Mutations in an antibody Fv against a DUF1797 family protein

The target was a DUF1797 family protein from Lactobacillaceae, possibly a single domain of it.

Target sequence: MMKSKLIPIIKRLQAMTLAKDAHDQRREFTAYGVYVCEVIYRQSENEFIIVRNREQEQLVFDDLDLAAIEIFNCLYDFYESF

Starting Fv, with VH and VL each numbered sequentially: VH: EVQLQQSGAELVKPGASVKLSCTASGFTSTRNFSHWVKQRPEQGLEWIGRIDMEDGDTRYDPKFQGKATITADTSSNSAYLQVSSLTSEDTAVYYCARKLRGTFGMIYWGQGTSVTVSS VL: DIQMTQTTSSLSASLGDRVTISCRASQDIIRFLNWYQQKPDGTVKLLIYYSNNLQSGVPSRFSGSGSGTDYSLTISNLEQEDVATYFCQQDYTLPYTFGGGTKLEIK

Structure prediction before any mutation:
Amino acid sequence: MMKSKLIPIIKRLQAMTLAKDAHDQRREFTAYGVYVCEVIYRQSENEFIIVRNREQEQLVFDDLDLAAIEIFNCLYDFYESF
Amino acid sequence: EVQLQQSGAELVKPGASVKLSCTASGFTSTRNFSHWVKQRPEQGLEWIGRIDMEDGDTRYDPKFQGKATITADTSSNSAYLQVSSLTSEDTAVYYCARKLRGTFGMIYWGQGTSVTVSS
Amino acid sequence: DIQMTQTTSSLSASLGDRVTISCRASQDIIRFLNWYQQKPDGTVKLLIYYSNNLQSGVPSRFSGSGSGTDYSLTISNLEQEDVATYFCQQDYTLPYTFGGGTKLEIK
Repeated sequence: MMKSKLIPIIKRLQAMTLAKDAHDQRREFTAYGVYVCEVIYRQSENEFIIVRNREQEQLVFDDLDLAAIEIFNCLYDFYESF
Repeated sequence: EVQLQQSGAELVKPGASVKLSCTASGFTSTRNFSHWVKQRPEQGLEWIGRIDMEDGDTRYDPKFQGKATITADTSSNSAYLQVSSLTSEDTAVYYCARKLRGTFGMIYWGQGTSVTVSS
Repeated sequence: DIQMTQTTSSLSASLGDRVTISCRASQDIIRFLNWYQQKPDGTVKLLIYYSNNLQSGVPSRFSGSGSGTDYSLTISNLEQEDVATYFCQQDYTLPYTFGGGTKLEIK
């Protein structure tokens, strides 16, 4: 039995597409208590916006799988730098 | 050069309906949204709604549900706004605008169409 | 609905001045704020998107800043062509909403 690190991210993103209030449309991803990235779901466009830590760098995805992969990569890159 | 051309000014009677058009040129992608915005001098700018030019999905401000209907014709790269049961409150300039997928803000705007409702 | 407030409805300044136009959201909009310019002839164009990004073709004397609920547009080295009404707009949640506008005039 293999344990996916991607499935929990996907489940979180799916839950965001069903959220009804503003703070449920916004989630932080951290590693070791450090903010790595933030994801925001815009219901009007059905798009995920991924914001990197402090760097005002934003990527936009209209595909849930691609958004999840980007979040995974952000976390993986962060772990590798330590 | 991208251009949004809106239909001409309308003078209409109360109770009637009007259908405004907005045709884009200078791009052919359907990966965008057509928005409609109402402007009355005393009220400022009001967002009416938008249509996804790719799949026809519409969203409206609740204040305009049943009052406004947004449609599109992707073959002509056009969007339409129909305003029904016209009253003096509907006298305004109506703008169309395009927001591209993967970006922020409405980057292309039409010139506006003046609608005057009078008896 | 998210209310957008521009407390200054009109502003008068001289050529070459630096002006700042404020906009406040009724809740955190996470930098999903755009600035539009409406010229006296009715022409509308996007100036700033996502709080502080300058739209292509817009002069660099325009800049945006802010986060949370408080945002501003700054015009440095004011020129005659900057006579317009400036609107903030949130695109965080539906319905999209605009500020009441700030009309800029030159003395």

All structures and binding effects described here were computed, and none was measured.

The first candidate combined VH R31K (CDR-H1), VH K99N (CDR-H3) and VL F32Y (CDR-L1). VH R31 had formed a salt bridge with target D62, and VH K99 with target E45 and E47, while VL F32 lay against target I40, R42 and I49. Owing to these mutations, the predicted complex weakened greatly. No reliable pose emerged. Removing a positive charge beside the glutamates or adding a hydroxyl near the isoleucines could have been responsible, but the effects could not be separated.

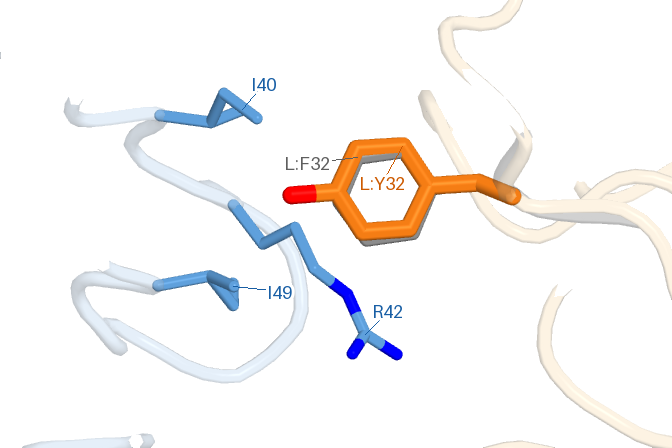
VL F32Y laid onto the earlier pose beside target I40, R42 and I49, with the old side chain gray, the new one orange and target residues blue. The close-ups each come from a single predicted structure, whose polar contacts are dashed; the discussion ignores those that don't recur across predictions.

The next candidate carried VH F33H (CDR-H1), VH R101H (CDR-H3) and VL Y50L (CDR-L2). VH F33 had rested on target E45, VH R101 had bound the E45 backbone and paired with E47, and VL Y50 had touched target Q58. Predicted binding deteriorated relative to the starting design. The histidines hydrogen-bonded to target E45 and D62, respectively, and the leucine still reached Q58, although VH F104 no longer did. A mostly neutral histidine may have been a poor substitute for arginine on this acidic surface, though no mutation was isolated.

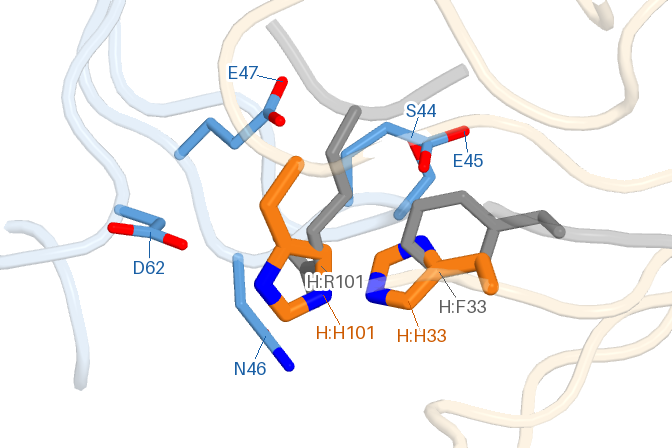
VH R101H and VH F33H with target E45, E47 and D62.

VH R59Q replaced a CDR-H2 arginine that had hydrogen-bonded to the backbone of target Q43. The mutation likely made the Fv neither a tighter nor a looser binder in the model, and it was not kept. The glutamine found no steady partner, and nearby contacts rearranged, suggesting that the original bond was dispensable.

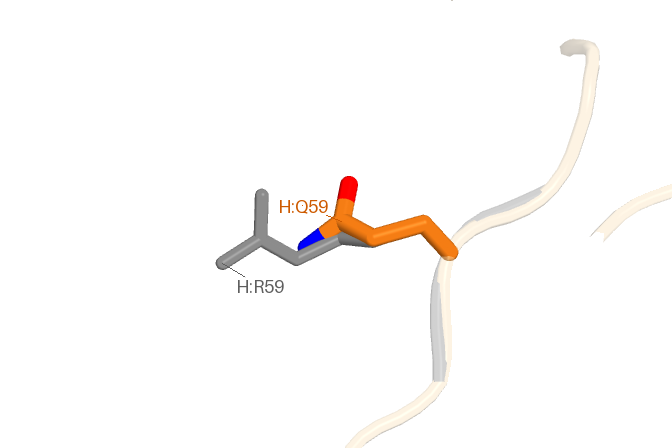
VH R59Q, with the old binder laid onto the new pose and no target residue close enough to be drawn.

VH F104P altered a CDR-H3 ring that had covered target I49, Q58 and V60. Owing to this mutation, the predicted complex weakened. Its pose was uncertain, but proline plausibly covered less of these strand residues and may also have distorted the loop.

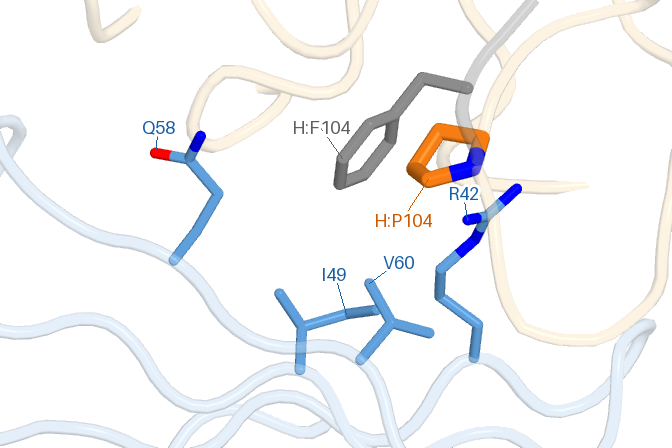
VH F104P with target R42, I49, Q58 and V60.

Another candidate joined VH R50E (CDR-H2), VL N52T (CDR-L2) and VL L94G (CDR-L3). VH R50 had bonded to the backbone of target S44, VL L94 had leaned on that serine, and VL N52 had no regular contact. Predicted binding deteriorated sharply, and the Fv could not be placed with confidence. A new negative charge near target E45 was one possible cause, and the loss of the leucine side chain another.

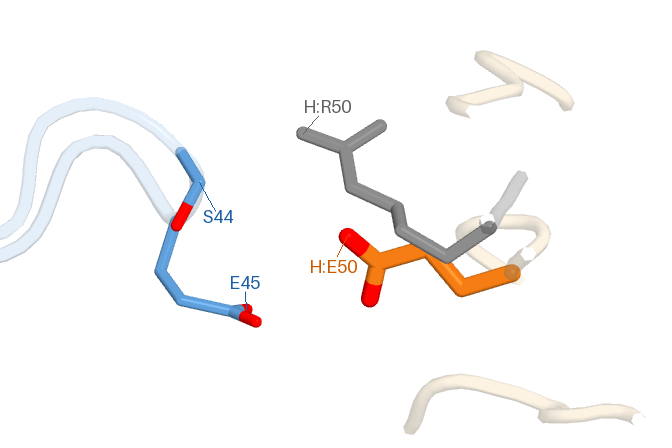
VH R50E with target S44 and E45.

VL Y96K replaced a CDR-L3 tyrosine that had touched target S44 and hydrogen-bonded to S44 and E45. The Fv was predicted to bind about as tightly as before, so the starting design remained the best design so far. The lysine formed a salt bridge with target E45 but also approached the positive R42, and VL D91 now lay near E45. Attraction and repulsion may have cancelled.

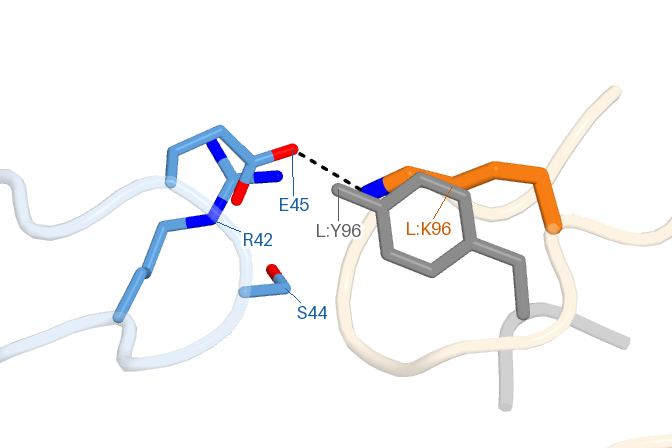
VL Y96K with target R42, S44 and E45.

VH G102L in CDR-H3 was then combined with VL T93R and VL L94H in CDR-L3. The glycine backbone had bonded to target E47, the threonine had no steady partner, and the leucine had touched target S44. Owing to these mutations, the predicted complex strengthened, and all three were carried forward.

VH L102 packed against target V60, F61 and D62. VL R93 hydrogen-bonded to target Q25, Q43 and the K20 backbone, while VL H94 kept the S44 contact and bonded to E45. VH R50 also paired with E45, although VH R31 lost its salt bridge to D62. Added nonpolar coverage and new polar bonds probably outweighed the losses, but no single mutation could be credited.

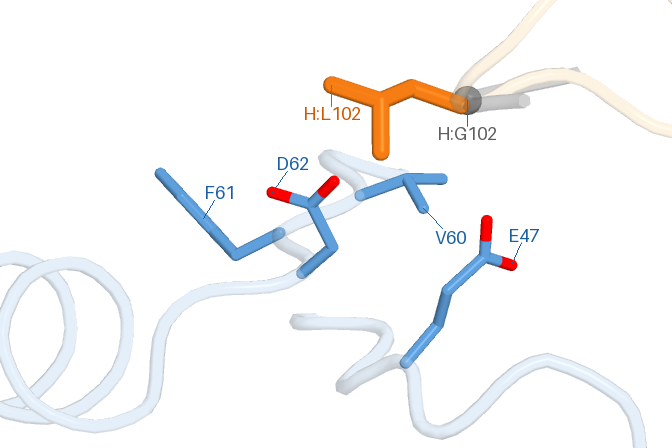
VH G102L with target E47, V60, F61 and D62.

The following candidate introduced VL D28R (CDR-L1), VL Y50K and VL R93G. The aspartate had touched target A22 and paired with R26, the tyrosine had rested on Q58, and the arginine had bonded to K20, Q25 and Q43. Predicted binding deteriorated greatly against the best design so far. The pose shifted, with VL R28 reaching target E55, VL K50 bonding to Q58 and VL G93 making no lasting contact. The new interactions apparently could not replace those surrendered, though the blame could not be apportioned.

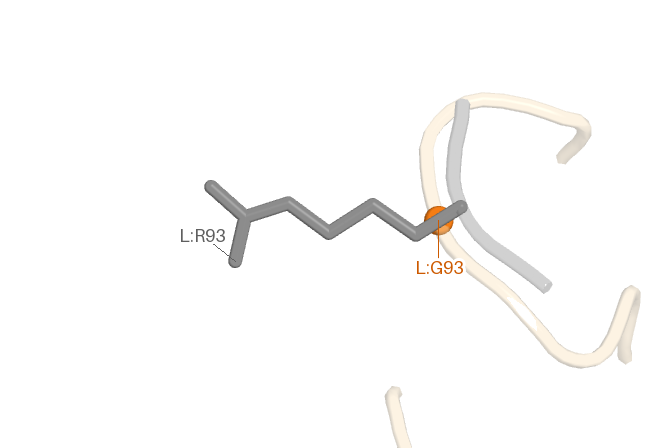
VL R93G, with the old binder laid onto the new pose and no target residue near enough to appear.

VH K99R changed a lysine that, in the best design so far, sat near the like-charged target R42 and lacked its earlier salt bridges. The mutation made the Fv a tighter binder in the model and was retained. The arginine remained close to R42 but packed on target E45 and formed salt bridges with E45 and E47. Its longer reach and broad guanidinium group probably suited the neighboring carboxylates.

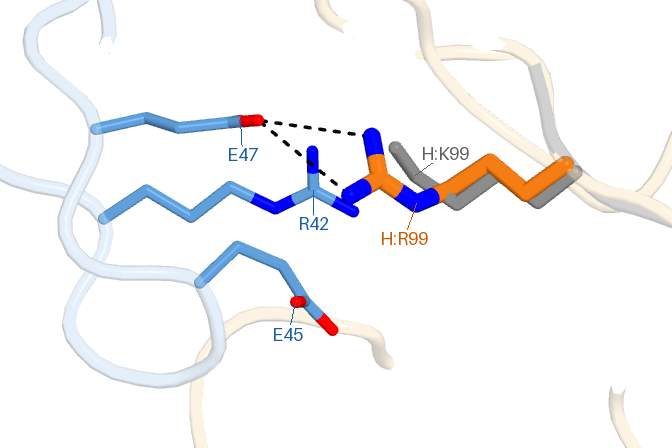
VH K99R with target R42, E45 and E47.

VL Y50P replaced the tyrosine lying against target Q58. Owing to this mutation, the predicted complex weakened. The proline made no steady contact with the target, so it was probably too short to cover Q58, and it may have strained CDR-L2.

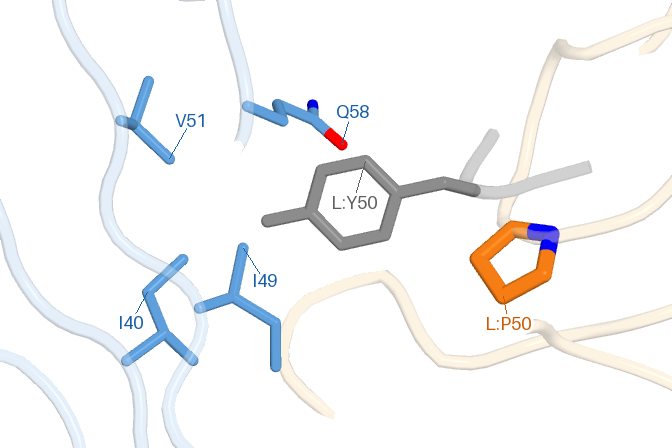
VL Y50P with target I40, I49, V51 and Q58.

VL F32Y was next tried alone, adding a hydroxyl to the ring that lay on target I40, R42 and I49. Predicted binding deteriorated markedly. The tyrosine touched the same residues, but VL Y92 lost its backbone bond to target Q43, and VL R93 its bond to Q25. A snug site may have had no room for the hydroxyl, disturbing the adjacent CDR-L3, although the ring's own contacts did not explain so large an effect.

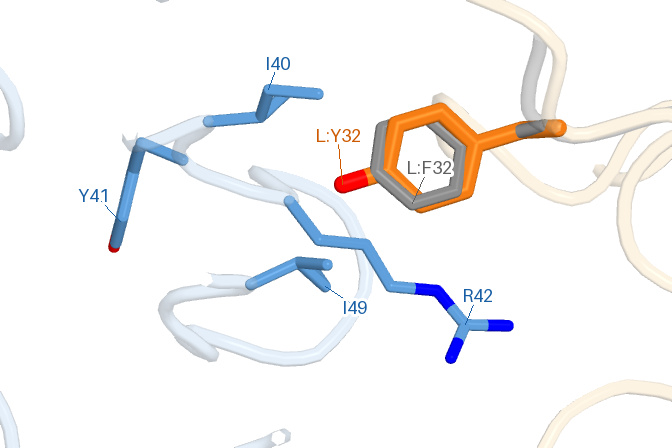
VL F32Y with target I40, Y41, R42 and I49.

VL I30N exchanged a CDR-L1 isoleucine that had packed against target A22 and I40. The resulting Fv was expected to be a tighter binder and became the best design so far. The asparagine preserved that packing and added hydrogen bonds to target R26 and the A22 backbone, while VL F32 gained contact with Y41. A compact amide seemed to fit the same space while satisfying polar groups that isoleucine could not.

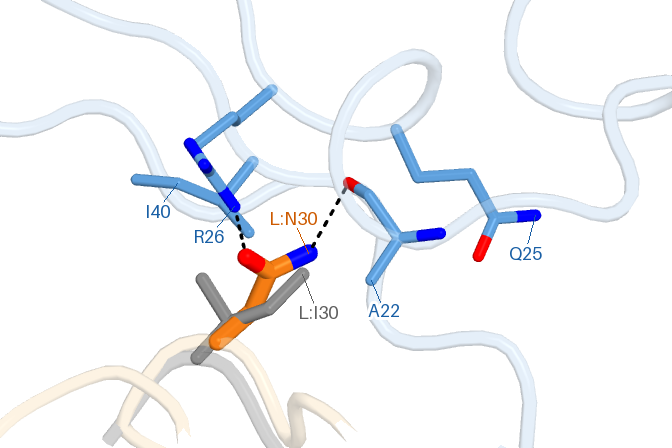
VL I30N with target A22, Q25, R26 and I40.

VL N30W then replaced that asparagine, with its bonds to target A22 and R26. Owing to this mutation, the predicted complex weakened greatly. The tryptophan lay on target R26 and I40 but made neither hydrogen bond, and VL D28 lost both its A22 contact and its salt bridge to R26. The bulky ring probably crowded its neighbor away from the target.

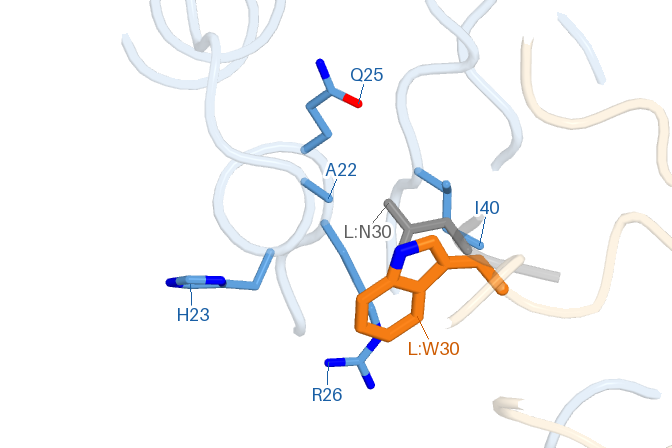
VL N30W with target A22, Q25, R26 and I40.

VL Y92L changed a CDR-L3 tyrosine that had packed on target A22, hydrogen-bonded to Q25 and paired its backbone with those of Q43 and S44. Predicted binding deteriorated steeply. The leucine retained only a backbone bond to S44, and VL D28 and VL N30 both lost hold of A22. The ring therefore appeared to support the CDR-L1 contacts as well as making its own.

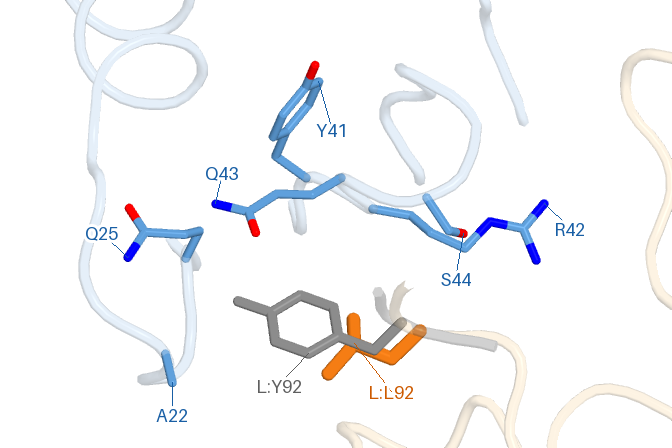
VL Y92L with target A22, Q25, Q43 and S44.

A further candidate combined VL N30W, VL F32L and VL D91A (CDR-L3). The asparagine had bonded to target A22 and R26, the phenylalanine had covered I40, Y41, R42 and I49, and the aspartate had formed a salt bridge with R42. These mutations made the Fv a far looser binder in the model. The tryptophan touched only R26, the leucine only I40 and I49, and the alanine held R42 by a backbone bond alone. Since VL N30W had been very damaging by itself, the shares of the others were unclear.

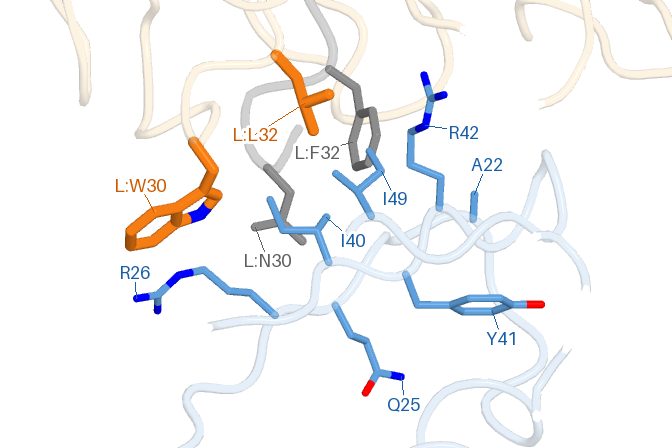
VL F32L and VL N30W with target R26, I40, Y41, R42 and I49.

VL D91A was then tried alone, at a residue that had paired with target R42 and made backbone bonds to R42 and S44. Owing to this mutation, the predicted complex weakened. The backbone bonds survived and VL Y96 gained a hydrogen bond to R42, but the salt bridge was gone. A neutral partner apparently could not replace the countercharge.

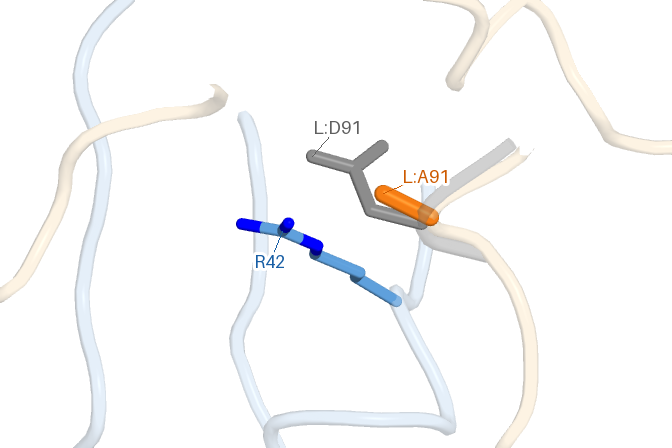
VL D91A with target R42.

VL N30Q lengthened by one methylene the amide that had bonded to target A22 and R26 and packed on A22 and I40. Predicted binding deteriorated greatly. The glutamine kept the hydrogen bonds but packed on R26 instead. VL D28 lost its salt bridge to R26, and VL R31 came near that like charge. As with tryptophan, a larger side chain seemed to disrupt the surrounding contacts.

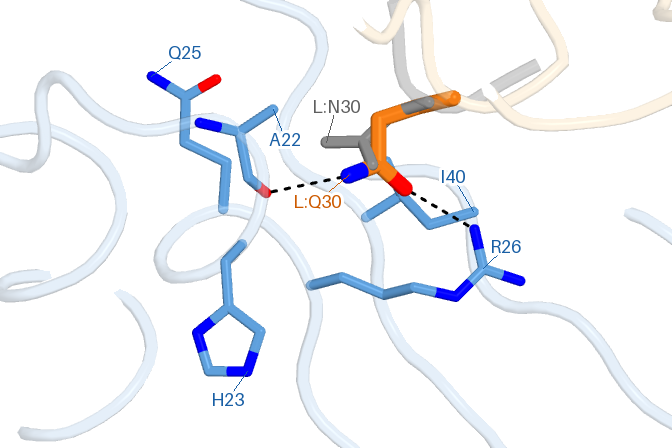
VL N30Q with target A22, Q25, R26 and I40.

The best design overall carried VH K99R and G102L with VL I30N, T93R and L94H. It was predicted to bind far better than the starting design, with a confidently modelled interface.

Final sequence: VH: EVQLQQSGAELVKPGASVKLSCTASGFTSTRNFSHWVKQRPEQGLEWIGRIDMEDGDTRYDPKFQGKATITADTSSNSAYLQVSSLTSEDTAVYYCARRLRLTFGMIYWGQGTSVTVSS VL: DIQMTQTTSSLSASLGDRVTISCRASQDINRFLNWYQQKPDGTVKLLIYYSNNLQSGVPSRFSGSGSGTDYSLTISNLEQEDVATYFCQQDYRHPYTFGGGTKLEIK

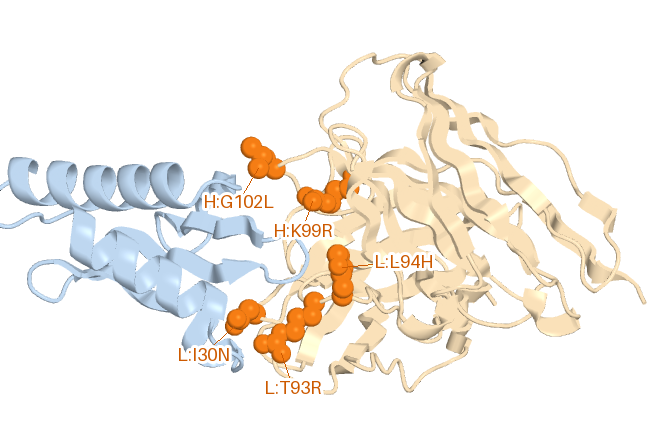
The final complex, with the target pale blue, the binder pale orange and side chains differing from the start shown as orange spheres.

The predictions favored a binder that met each part of the target with matching charge and size. Target E45 and E47 were best served by arginine at VH 99, with VH R50, VL H94 and VL Y96 also engaging E45, and VH R101 paired with D62. Target R42, right beside this acidic patch, called for aspartate at VL 91. The strand surface favored phenylalanine at VL 32, over target I40 and I49, and at VH 104, over I49 and V60, with tyrosine at VL 50 against Q58. Around target A22, Q25 and R26, the preferred residues were a compact asparagine at VL 30 and tyrosine at VL 92, accompanied by aspartate at VL 28. Leucine at VH 102 and arginine at VL 93 extended the interface, though they were supported only as a group with VL H94.

The predictions disfavored larger side chains at VL 30, a hydroxyl on the VL 32 ring, leucine at VL 92, loss of the charge at VL 91, and proline at VH 104 or VL 50. Charge reversals at VH 50 and VL 28 also looked risky, although each was tried only alongside other mutations.